Side-chain replacements in a nanobody against a lactose-specific IIa component

The target was the lactose-specific IIa component of the PTS system from Bacillota.

Target sequence: MNDQEMDIFKIISAAGDSRGSAFEALRLARKGKFEEADAKMQEAKEKSIDAHDVQSKLITGEINGEKTETSLLMVHAQDHLMTSILARDLIEEMIGMLREQSEAKALH

Starting nanobody sequence: QVQLQESGGGLVQPGGSLRLSCAASGFNIEFYSMSWVRQAPGEGREWVSSIYADGAFTWYADSVKGRFTIARDNVKNTLYLLMDSLKSDDTAVYYCAKVKVKRGGIHFDYWGQGTQVTVSS

Predicted complex (target, then binder):
């Protein structure tokens, strides 16, 4: 696997890991297990940071004048990373709504 | 509770074919990249192939490219390795593994027990 293939693999695998953890967090929150859900959301954020680090190295290289060619595979990997971040953000909002519903029921 | 269980190994002549299976339980493979890694006697572990969650991307070591095919069935929660044109150098224990990306690299956080593939001349 060459360096570009490895970067694509890292980005897309981290995106999948992050999305998987976020969905697991949502399932935990639907069961009322909010502390476990928060731990899984933190895990999802950490996995996104790993993918972002790979992306940041590529951007820094381009700014510093390194000649790189953009491939459709790399663009597609970036799309998966961005959509996984969006999914995580949406799931965080959904967990917030579930928590508010749970707290409202406890007050009654 | 997470378990990966490989099967399908065996003794085969050079030029032969085998299909390995890896049944996962305790987690859904549908979200994760999965890999095959092999270990020959007296050697370290060697990455063989990886596949992205939806099956759209596959990666192969140069030593197996064109001969091996990785596949997944997310409904059955199972990973496959189709091995064609087997060579004596392919003799190894084959492991199924879940990919985990950590800062600075690729790691594997769950492993199976392995299935033996022996290619005898």
């Amino acid at each position: 696997m060459n360096d570009q293939e490895m970067d694509i693999f890292k980005i897309i695998s981290a995106a999948g890991d992050s999305r998987g953890s976020a969905f697991e967090a949502l399932r935990l929150a639907r069961k009322g297990k909010f502390e476990e859900a928060d731990a899984k959301m933190q895990e999802a954020k950490e996995k996104s940071i790993d993918a972002h680090d790979v992306q940041s190295k590529l951007i820094t290289g381009e700014i510093n004048g390194e000649k790189t060619e953009t491939s459709l595979l790399m663009v597609h990997a970036q799309d998966h990373l961005m959509t996984s971040i969006l999914a995580r953000d949406l799931i965080e909002e959904m967990i917030g709504m579930l928590r508010e519903q749970s707290e409202a029921k406890a007050l009654h | 509770q997470v378990q990966l269980q490989e099967s399908g190994g065996g003794l085969v002549q050079p030029g032969g074919s085998l299909r390995l299976s890896c049944a996962a339980s305790g987690f859904n493979i549908e979200f994760y990249s999965m890999s095959w890694v092999r270990q020959a006697p007296g050697e370290g572990r060697e990455w063989v192939s990886s596949i992205y969650a939806d099956g759209a991307f596959t990666w192969y070591a140069d030593s197996v490219k064109g001969r091996f095919t990785i596949a997944r069935d997310n409904v059955k929660n199972t990973l496959y390795l189709l091995m064609d044109s087997l060579k004596s150098d392919d003799t190894a224990v084959y492991y199924c593994a879940k990919v985990k990306v950590k800062r600075g690299g690729i790691h594997f956080d769950y492993w199976g027990q392995g299935t033996q593939v022996t290619v005898s001349s």

All structures and outcomes here are computed predictions of the interface, and none was tested by experiment.

The first variant changed the binder's Ser33 to Thr in CDR1, with Lys100 to Val and Ile106 to Val in CDR3. It gave a predicted gain and became the incumbent, the design on which new variants were built. Thr33 kept the hydrogen bond to target Ser13 and added contact with target Phe9, plausibly through its extra methyl group. Val106 still lay against target Phe9 and Lys10, position 100 still only grazed target Asp17, and binder Val101 lost contact with Ser13. No single replacement could be credited.

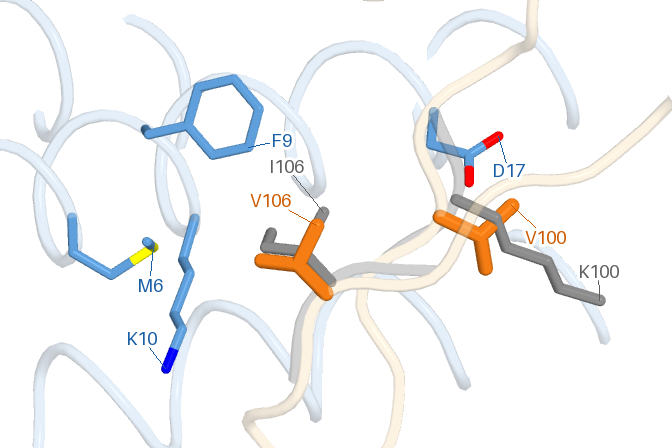
Ile106 to Val and Lys100 to Val, with old side chains gray, new ones orange, and target Phe9, Lys10 and Asp17 blue. Throughout, dashed lines are the polar contacts of just the one model drawn; a bond that most other predictions lack is treated as absent in the text.

Phe31 to Leu and Tyr32 to Ser in CDR1, with Trp59 to Asn in CDR2, ranked far worse. The CDR1 rings had covered target Asp17, Arg19, Gly20 and Phe23, and Trp59 had covered target Met1, Phe9 and Ile12. The variant could not be placed reliably, probably because so much aromatic surface disappeared at once.

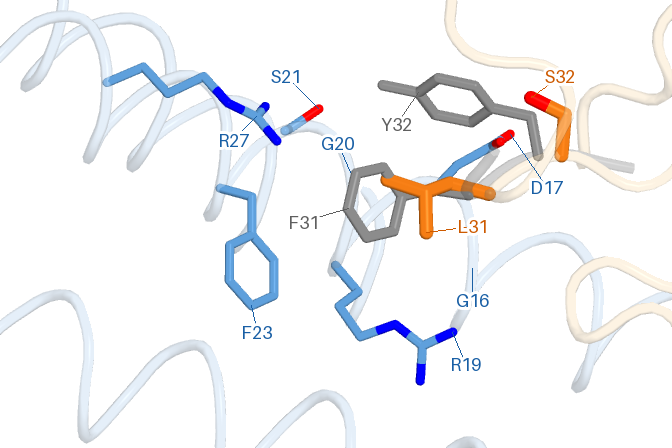
Phe31 to Leu and Tyr32 to Ser beside target Asp17, Gly20 and Phe23.

Phe31 to Leu was next combined with Phe57 to Asn in CDR2 and Arg103 to Tyr in CDR3, and the modelled interface deteriorated. Leu31 retained target Gly20 and Phe23 but lost Arg19. Asn57 hydrogen-bonded to target His76, perhaps a poor exchange for the ring's packing against target Ile12, Leu73 and His76. Position 103 lost its backbone hydrogen bond with target Asp50.

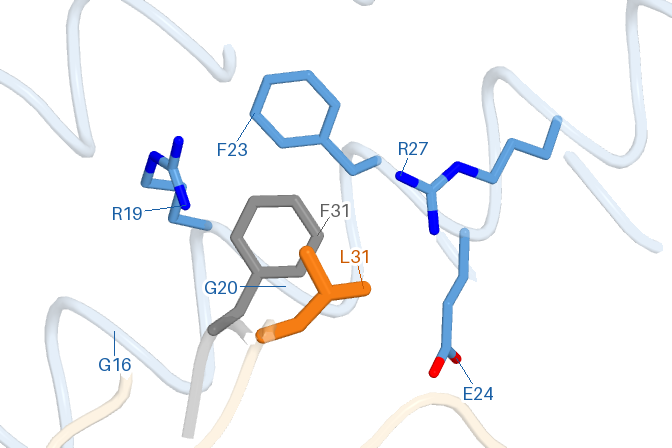
Phe31 to Leu near target Arg19, Gly20 and Phe23.

Phe31 to Thr with Lys102 to Trp in CDR3 ranked about the same, so the incumbent stayed. Thr31 gave up the ring's contacts but hydrogen-bonded to the backbone of target Gly16 and Gly20. Glycines leave a helix backbone accessible, which may have let a small hydroxyl compensate. Either residue at 102 only brushed target Asp50.

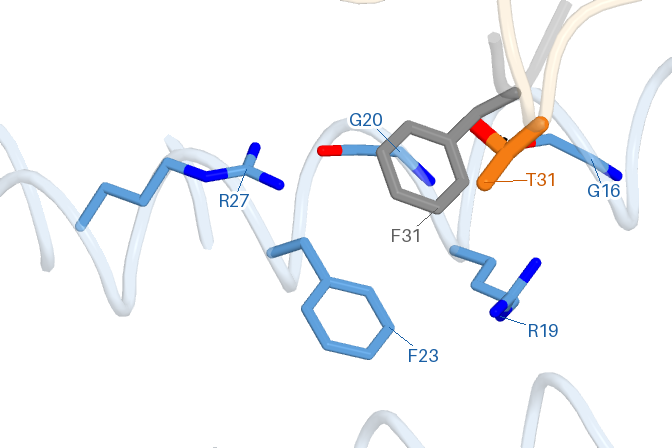
Phe31 to Thr near target Gly16, Gly20 and Phe23.

Tyr32 to Asn with Thr33 to Tyr produced a large predicted loss and no dependable model of the complex. Tyr32 had rested on target Asp17 and Gly20 and hydrogen-bonded to target Glu24. Asparagine may have been too short for that role, or tyrosine too bulky for Thr33's place against target Phe9 and Ser13.

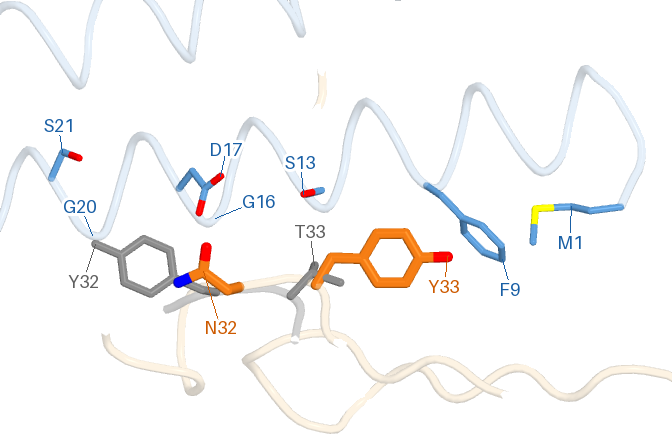
Thr33 to Tyr and Tyr32 to Asn with target Phe9, Ser13, Asp17 and Gly20.

In CDR3, Val99 to Lys and Gly104 to Glu were predicted to impair binding severely. Val99 had touched target Phe9, and Gly104 had made a backbone hydrogen bond to target Lys10. The new contacts were uncertain, but a charge beside a nonpolar ring and the loss of glycine's flexibility were both plausible costs.

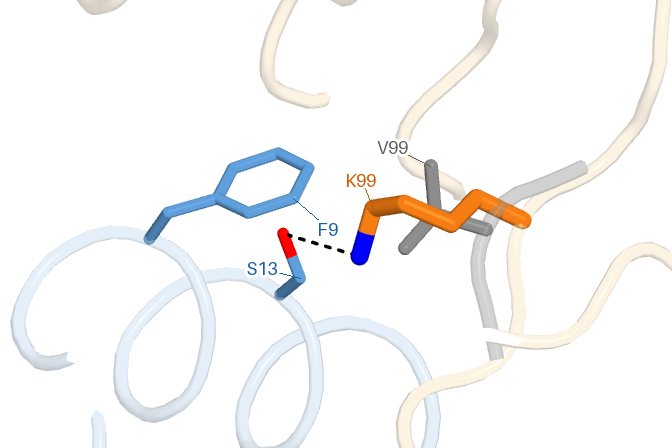
Val99 to Lys beside target Phe9 and Ser13.

A variant carrying Ser50 to Arg in CDR2, Trp59 to Pro and Val99 to Thr was expected to be a much weaker binder. All three original residues had contacted target Phe9. No convincing arrangement emerged, perhaps because that ring's surroundings became more polar while losing the broad face of tryptophan.

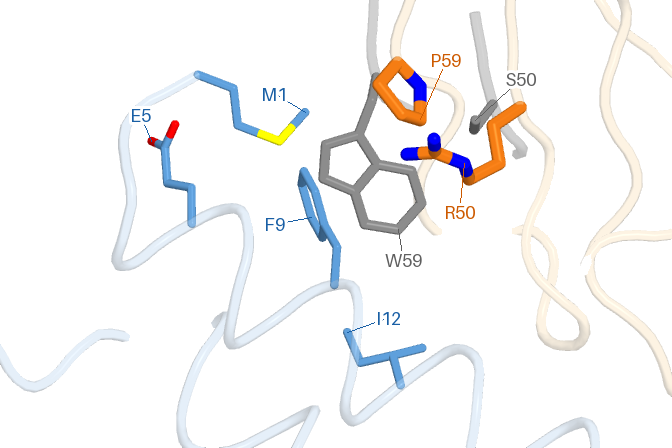
Trp59 to Pro and Ser50 to Arg with target Met1, Phe9 and Ile12.

Tyr32 to Ala, Ser50 to Asp and Arg103 to Lys together ranked far worse, leaving the binder's position unresolved. Alanine removed the ring lying over target Asp17 and Gly20, and aspartate introduced a charge where serine had met target Phe9. Either seemed more disruptive than the conservative replacement near target Asp50, though their effects were not separated.

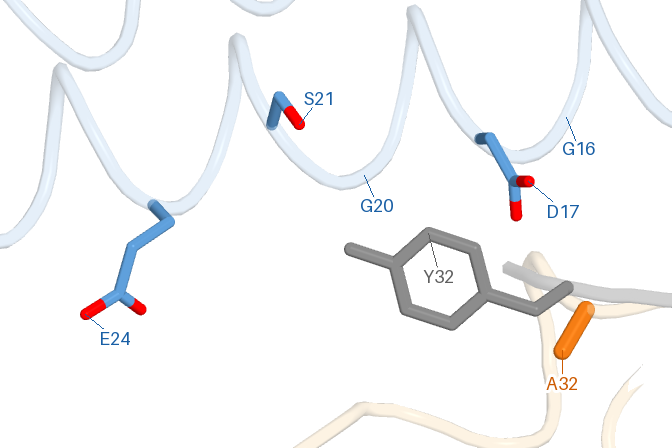
Tyr32 to Ala near target Asp17, Gly20 and Glu24.

With Phe27 to Arg in CDR1, Thr33 to His and Trp59 to Tyr, the modelled interface deteriorated sharply. Binder Phe27 had scarcely reached target Glu24, whereas the other two positions bordered target Phe9. Histidine may have crowded that site, or tyrosine covered less of it than tryptophan, but the model was too uncertain to tell.

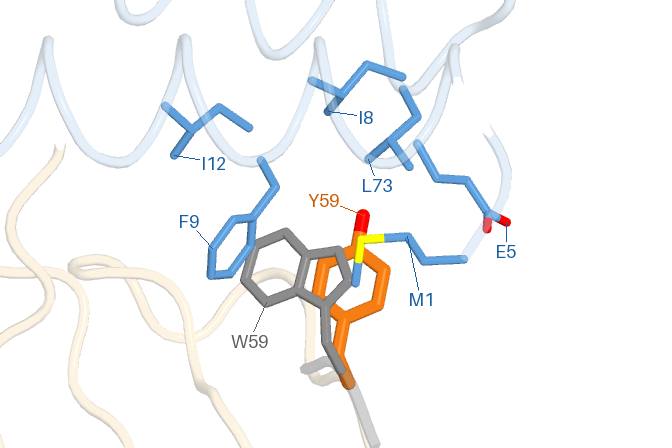
Trp59 to Tyr among target Met1, Ile8, Phe9 and Ile12.

Phe31 to Trp, Lys98 to Leu and Val99 to Ile brought a large predicted loss, with no reliable placement. Lys98 in CDR3 had formed a salt bridge with target Asp17, despite lying near the like charge of target Lys47. Leucine could not keep that bridge, and the enlarged side chains at 31 and 99 may also have fitted poorly.

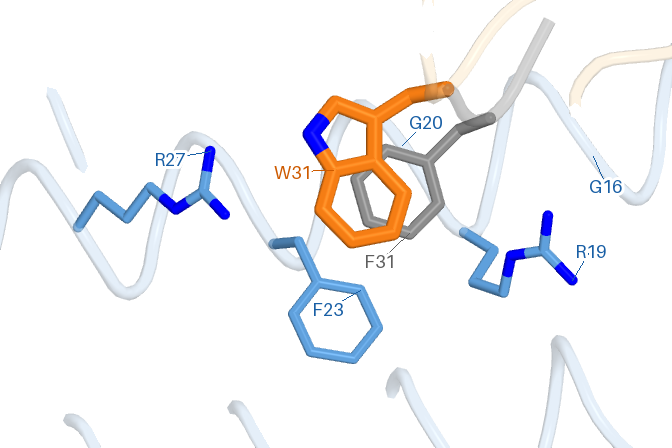
Phe31 to Trp near target Arg19, Gly20 and Phe23.

Arg103 to His with Val106 to Glu was predicted to impair binding. His103 lost the backbone hydrogen bond with target Asp50. Glu106 stayed against target Phe9 but lost valine's contact with target Lys10. No salt bridge to that lysine appeared, so the new charge probably sat uncompensated beside the ring.

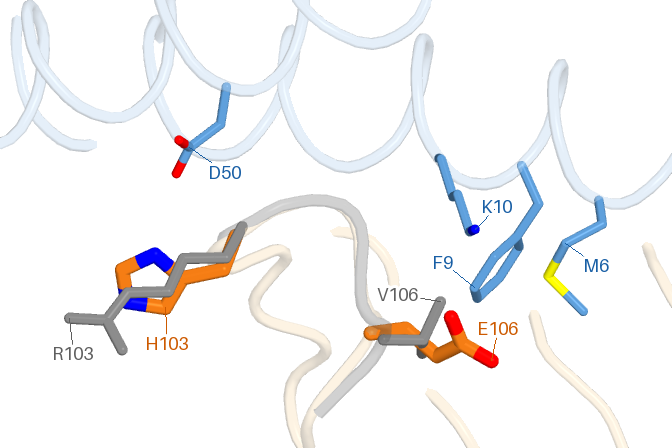
Val106 to Glu and Arg103 to His with target Phe9, Lys10 and Asp50.

The combination of Thr33 to Tyr, Val99 to Asp and Val106 to Phe ranked far below the incumbent. Three compact side chains around target Phe9 had become two large rings and a charge. Crowding and the cost of burying aspartate were likely reasons, although no trustworthy structure was obtained.

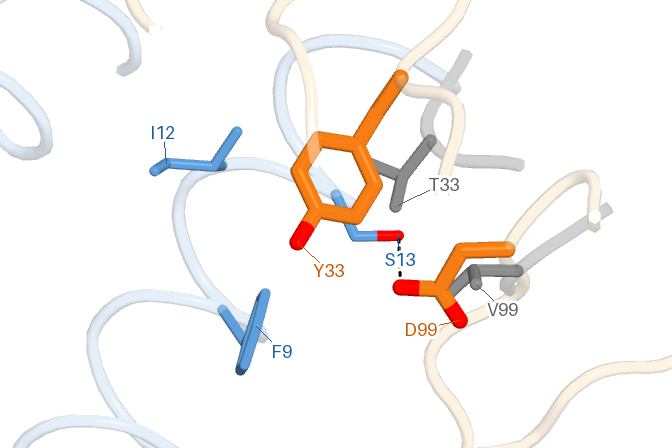
Thr33 to Tyr and Val99 to Asp beside target Phe9, Ile12 and Ser13.

Glu30 to Ile in CDR1 with Tyr52 to Ala in CDR2 was predicted to improve binding, and both were carried forward. Tyr52 had contacted target Ile12 and hydrogen-bonded to target His80, while alanine hardly reached Ile12. However, binder Asp54 now hydrogen-bonded to target His76 and His80, suggesting that removing the ring let the loop approach them. Binder Val99 gained contact with target Ser13, and binder Tyr32 lost its bond to target Glu24. Position 30 made no consistent contact before or after.

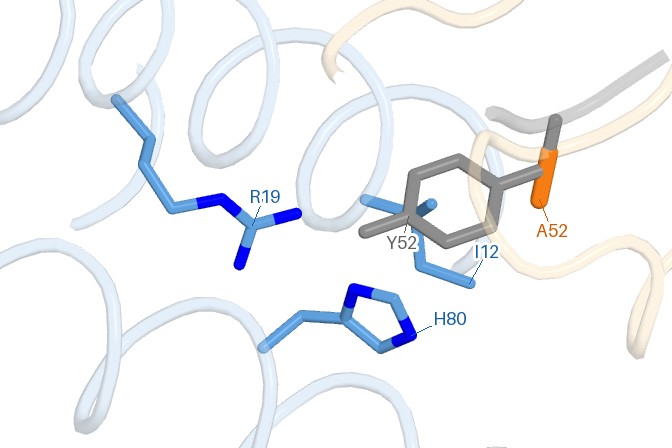
Tyr52 to Ala near target Ile12, Arg19 and His80.

Val99 to Tyr with Val100 to Leu ranked far worse than this new incumbent and yielded no credible complex. Val99 had fitted against target Phe9 and Ser13, while Val100 only skimmed target Asp17. An oversized ring at 99 was therefore the likelier cause.

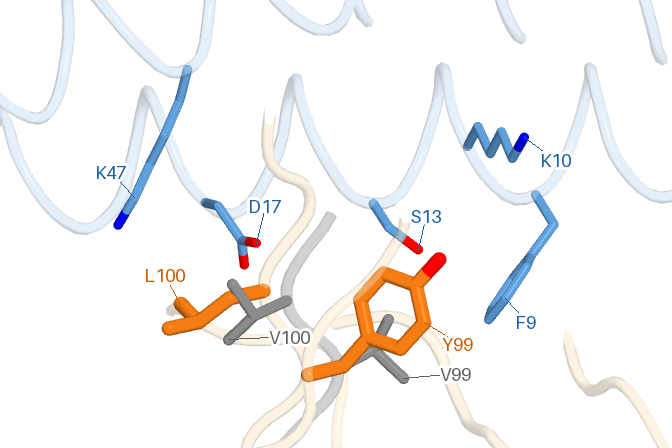
Val99 to Tyr and Val100 to Leu with target Phe9, Ser13 and Asp17.

Ser50 to Met and Trp59 to Met gave a large predicted loss. Met50 still touched target Phe9. Met59 reached target Glu5 and Phe9 but lost tryptophan's contacts with target Met1, Ile8 and Ile12, and binder Thr33 lost Phe9. A flexible nonpolar chain apparently could not stand in for a broad ring, though added bulk at 50 may have contributed.

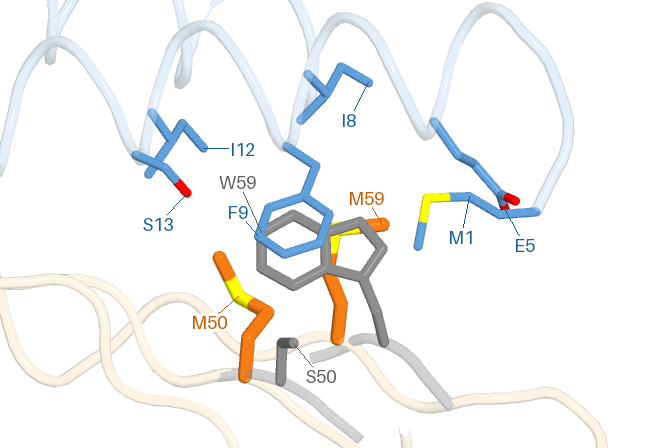
Trp59 to Met and Ser50 to Met among target Met1, Glu5, Phe9 and Ile12.

Ala56 to Gln in CDR2 with Val100 to His left predicted binding essentially unchanged, and neither was kept. Both positions remained at the fringe, near target His76 and Asp17 respectively. Binder Lys98 was no longer close to target Lys47, without evident benefit.

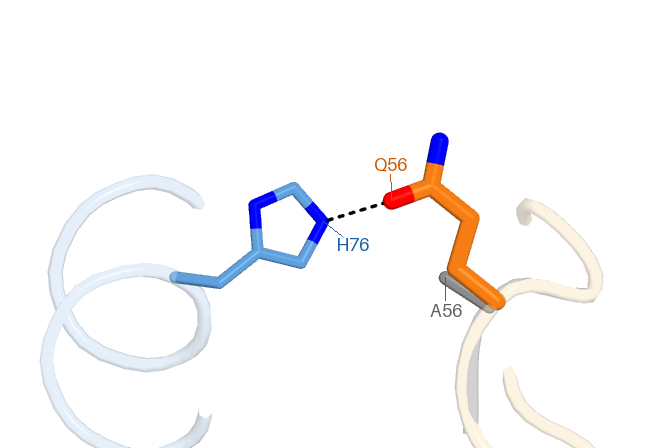
Ala56 to Gln beside target His76.

With Asp54 to Ser and Val99 to Phe, the design was expected to be a far weaker binder, and its placement became uncertain. The carboxylate that had bonded to target His76 and His80 was gone, and a ring again replaced the valine facing target Phe9 and Ser13. Either could have explained the loss.

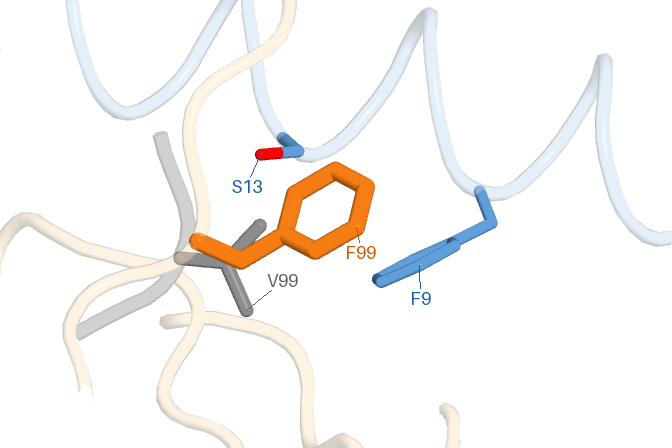
Val99 to Phe beside target Phe9 and Ser13.

Ala52 to Glu and Ala53 to Pro in CDR2 improved the modelled interface, making this variant the incumbent. Glu52 took over the hydrogen bonds to target His76 and His80 from binder Asp54. Pro53 lay against His80, where alanine had made no steady contact, while binder Phe57 lost contact with target Ile8. Glutamate's reach and proline's rigidity may together have suited the histidine pair.

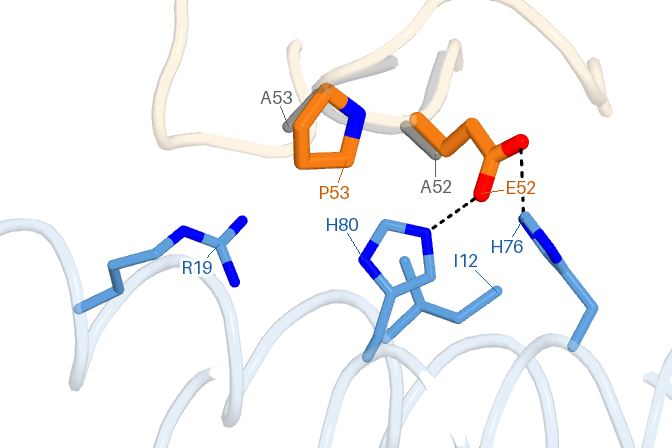
Ala52 to Glu and Ala53 to Pro with target His76 and His80.

Asn28 to Asp in CDR1 with Ala56 to Ile ranked about level with the incumbent and was not adopted. Previously without a steady partner, position 28 formed a salt bridge with target Arg27. Ile56 grazed target His76, and binder Asp54 regained a bond to target His80. These added contacts did not explain the unchanged ranking.

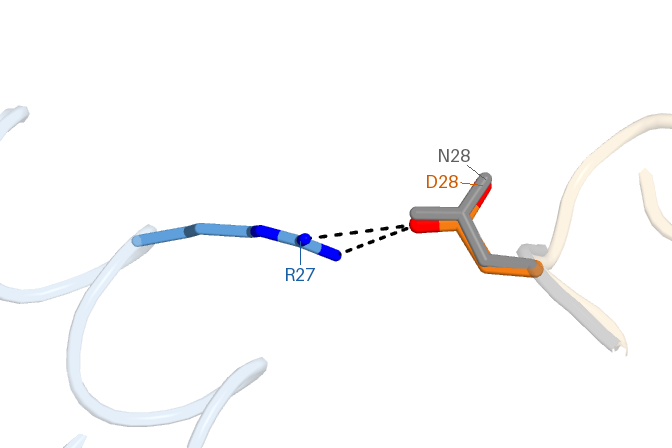
Asn28 to Asp beside target Arg27.

The best design overall carried Glu30 to Ile, Ser33 to Thr, Tyr52 to Glu, Ala53 to Pro, Lys100 to Val and Ile106 to Val. It ranked far better than the start, although its interface was predicted with only moderate confidence.

Final nanobody sequence: QVQLQESGGGLVQPGGSLRLSCAASGFNIIFYTMSWVRQAPGEGREWVSSIEPDGAFTWYADSVKGRFTIARDNVKNTLYLLMDSLKSDDTAVYYCAKVVVKRGGVHFDYWGQGTQVTVSS

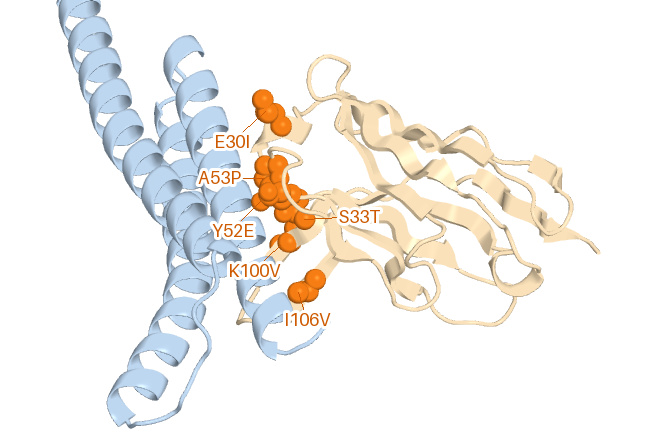
The final complex, with the target pale blue, the binder pale orange and side chains differing from the start as orange spheres.

The predictions favored a binder that surrounded target Phe9 with compact, uncharged side chains at Thr33, Ser50, Val99 and Val106, alongside the broad ring of Trp59. Variants that put bulk or charge at those small positions, or replaced Trp59, all ranked worse, though each carried several replacements. Further along the target helix, the predictions favored keeping binder Tyr32 over Asp17 and Gly20, and binder Lys98 paired with Asp17. Binder position 31 suited phenylalanine, with a backbone-bonding threonine apparently tolerated.

At target His76 and His80, the favored arrangement was a carboxylate within hydrogen-bonding reach, best supplied by binder Glu52 next to Pro53, with binder Phe57 retained against target Leu73. Replacements at the binder's peripheral positions 28, 56 and 102 showed no clear predicted benefit. The main things to avoid were crowding or charging the site around target Phe9 and stripping away the aromatic cover of binder Tyr32 and Trp59.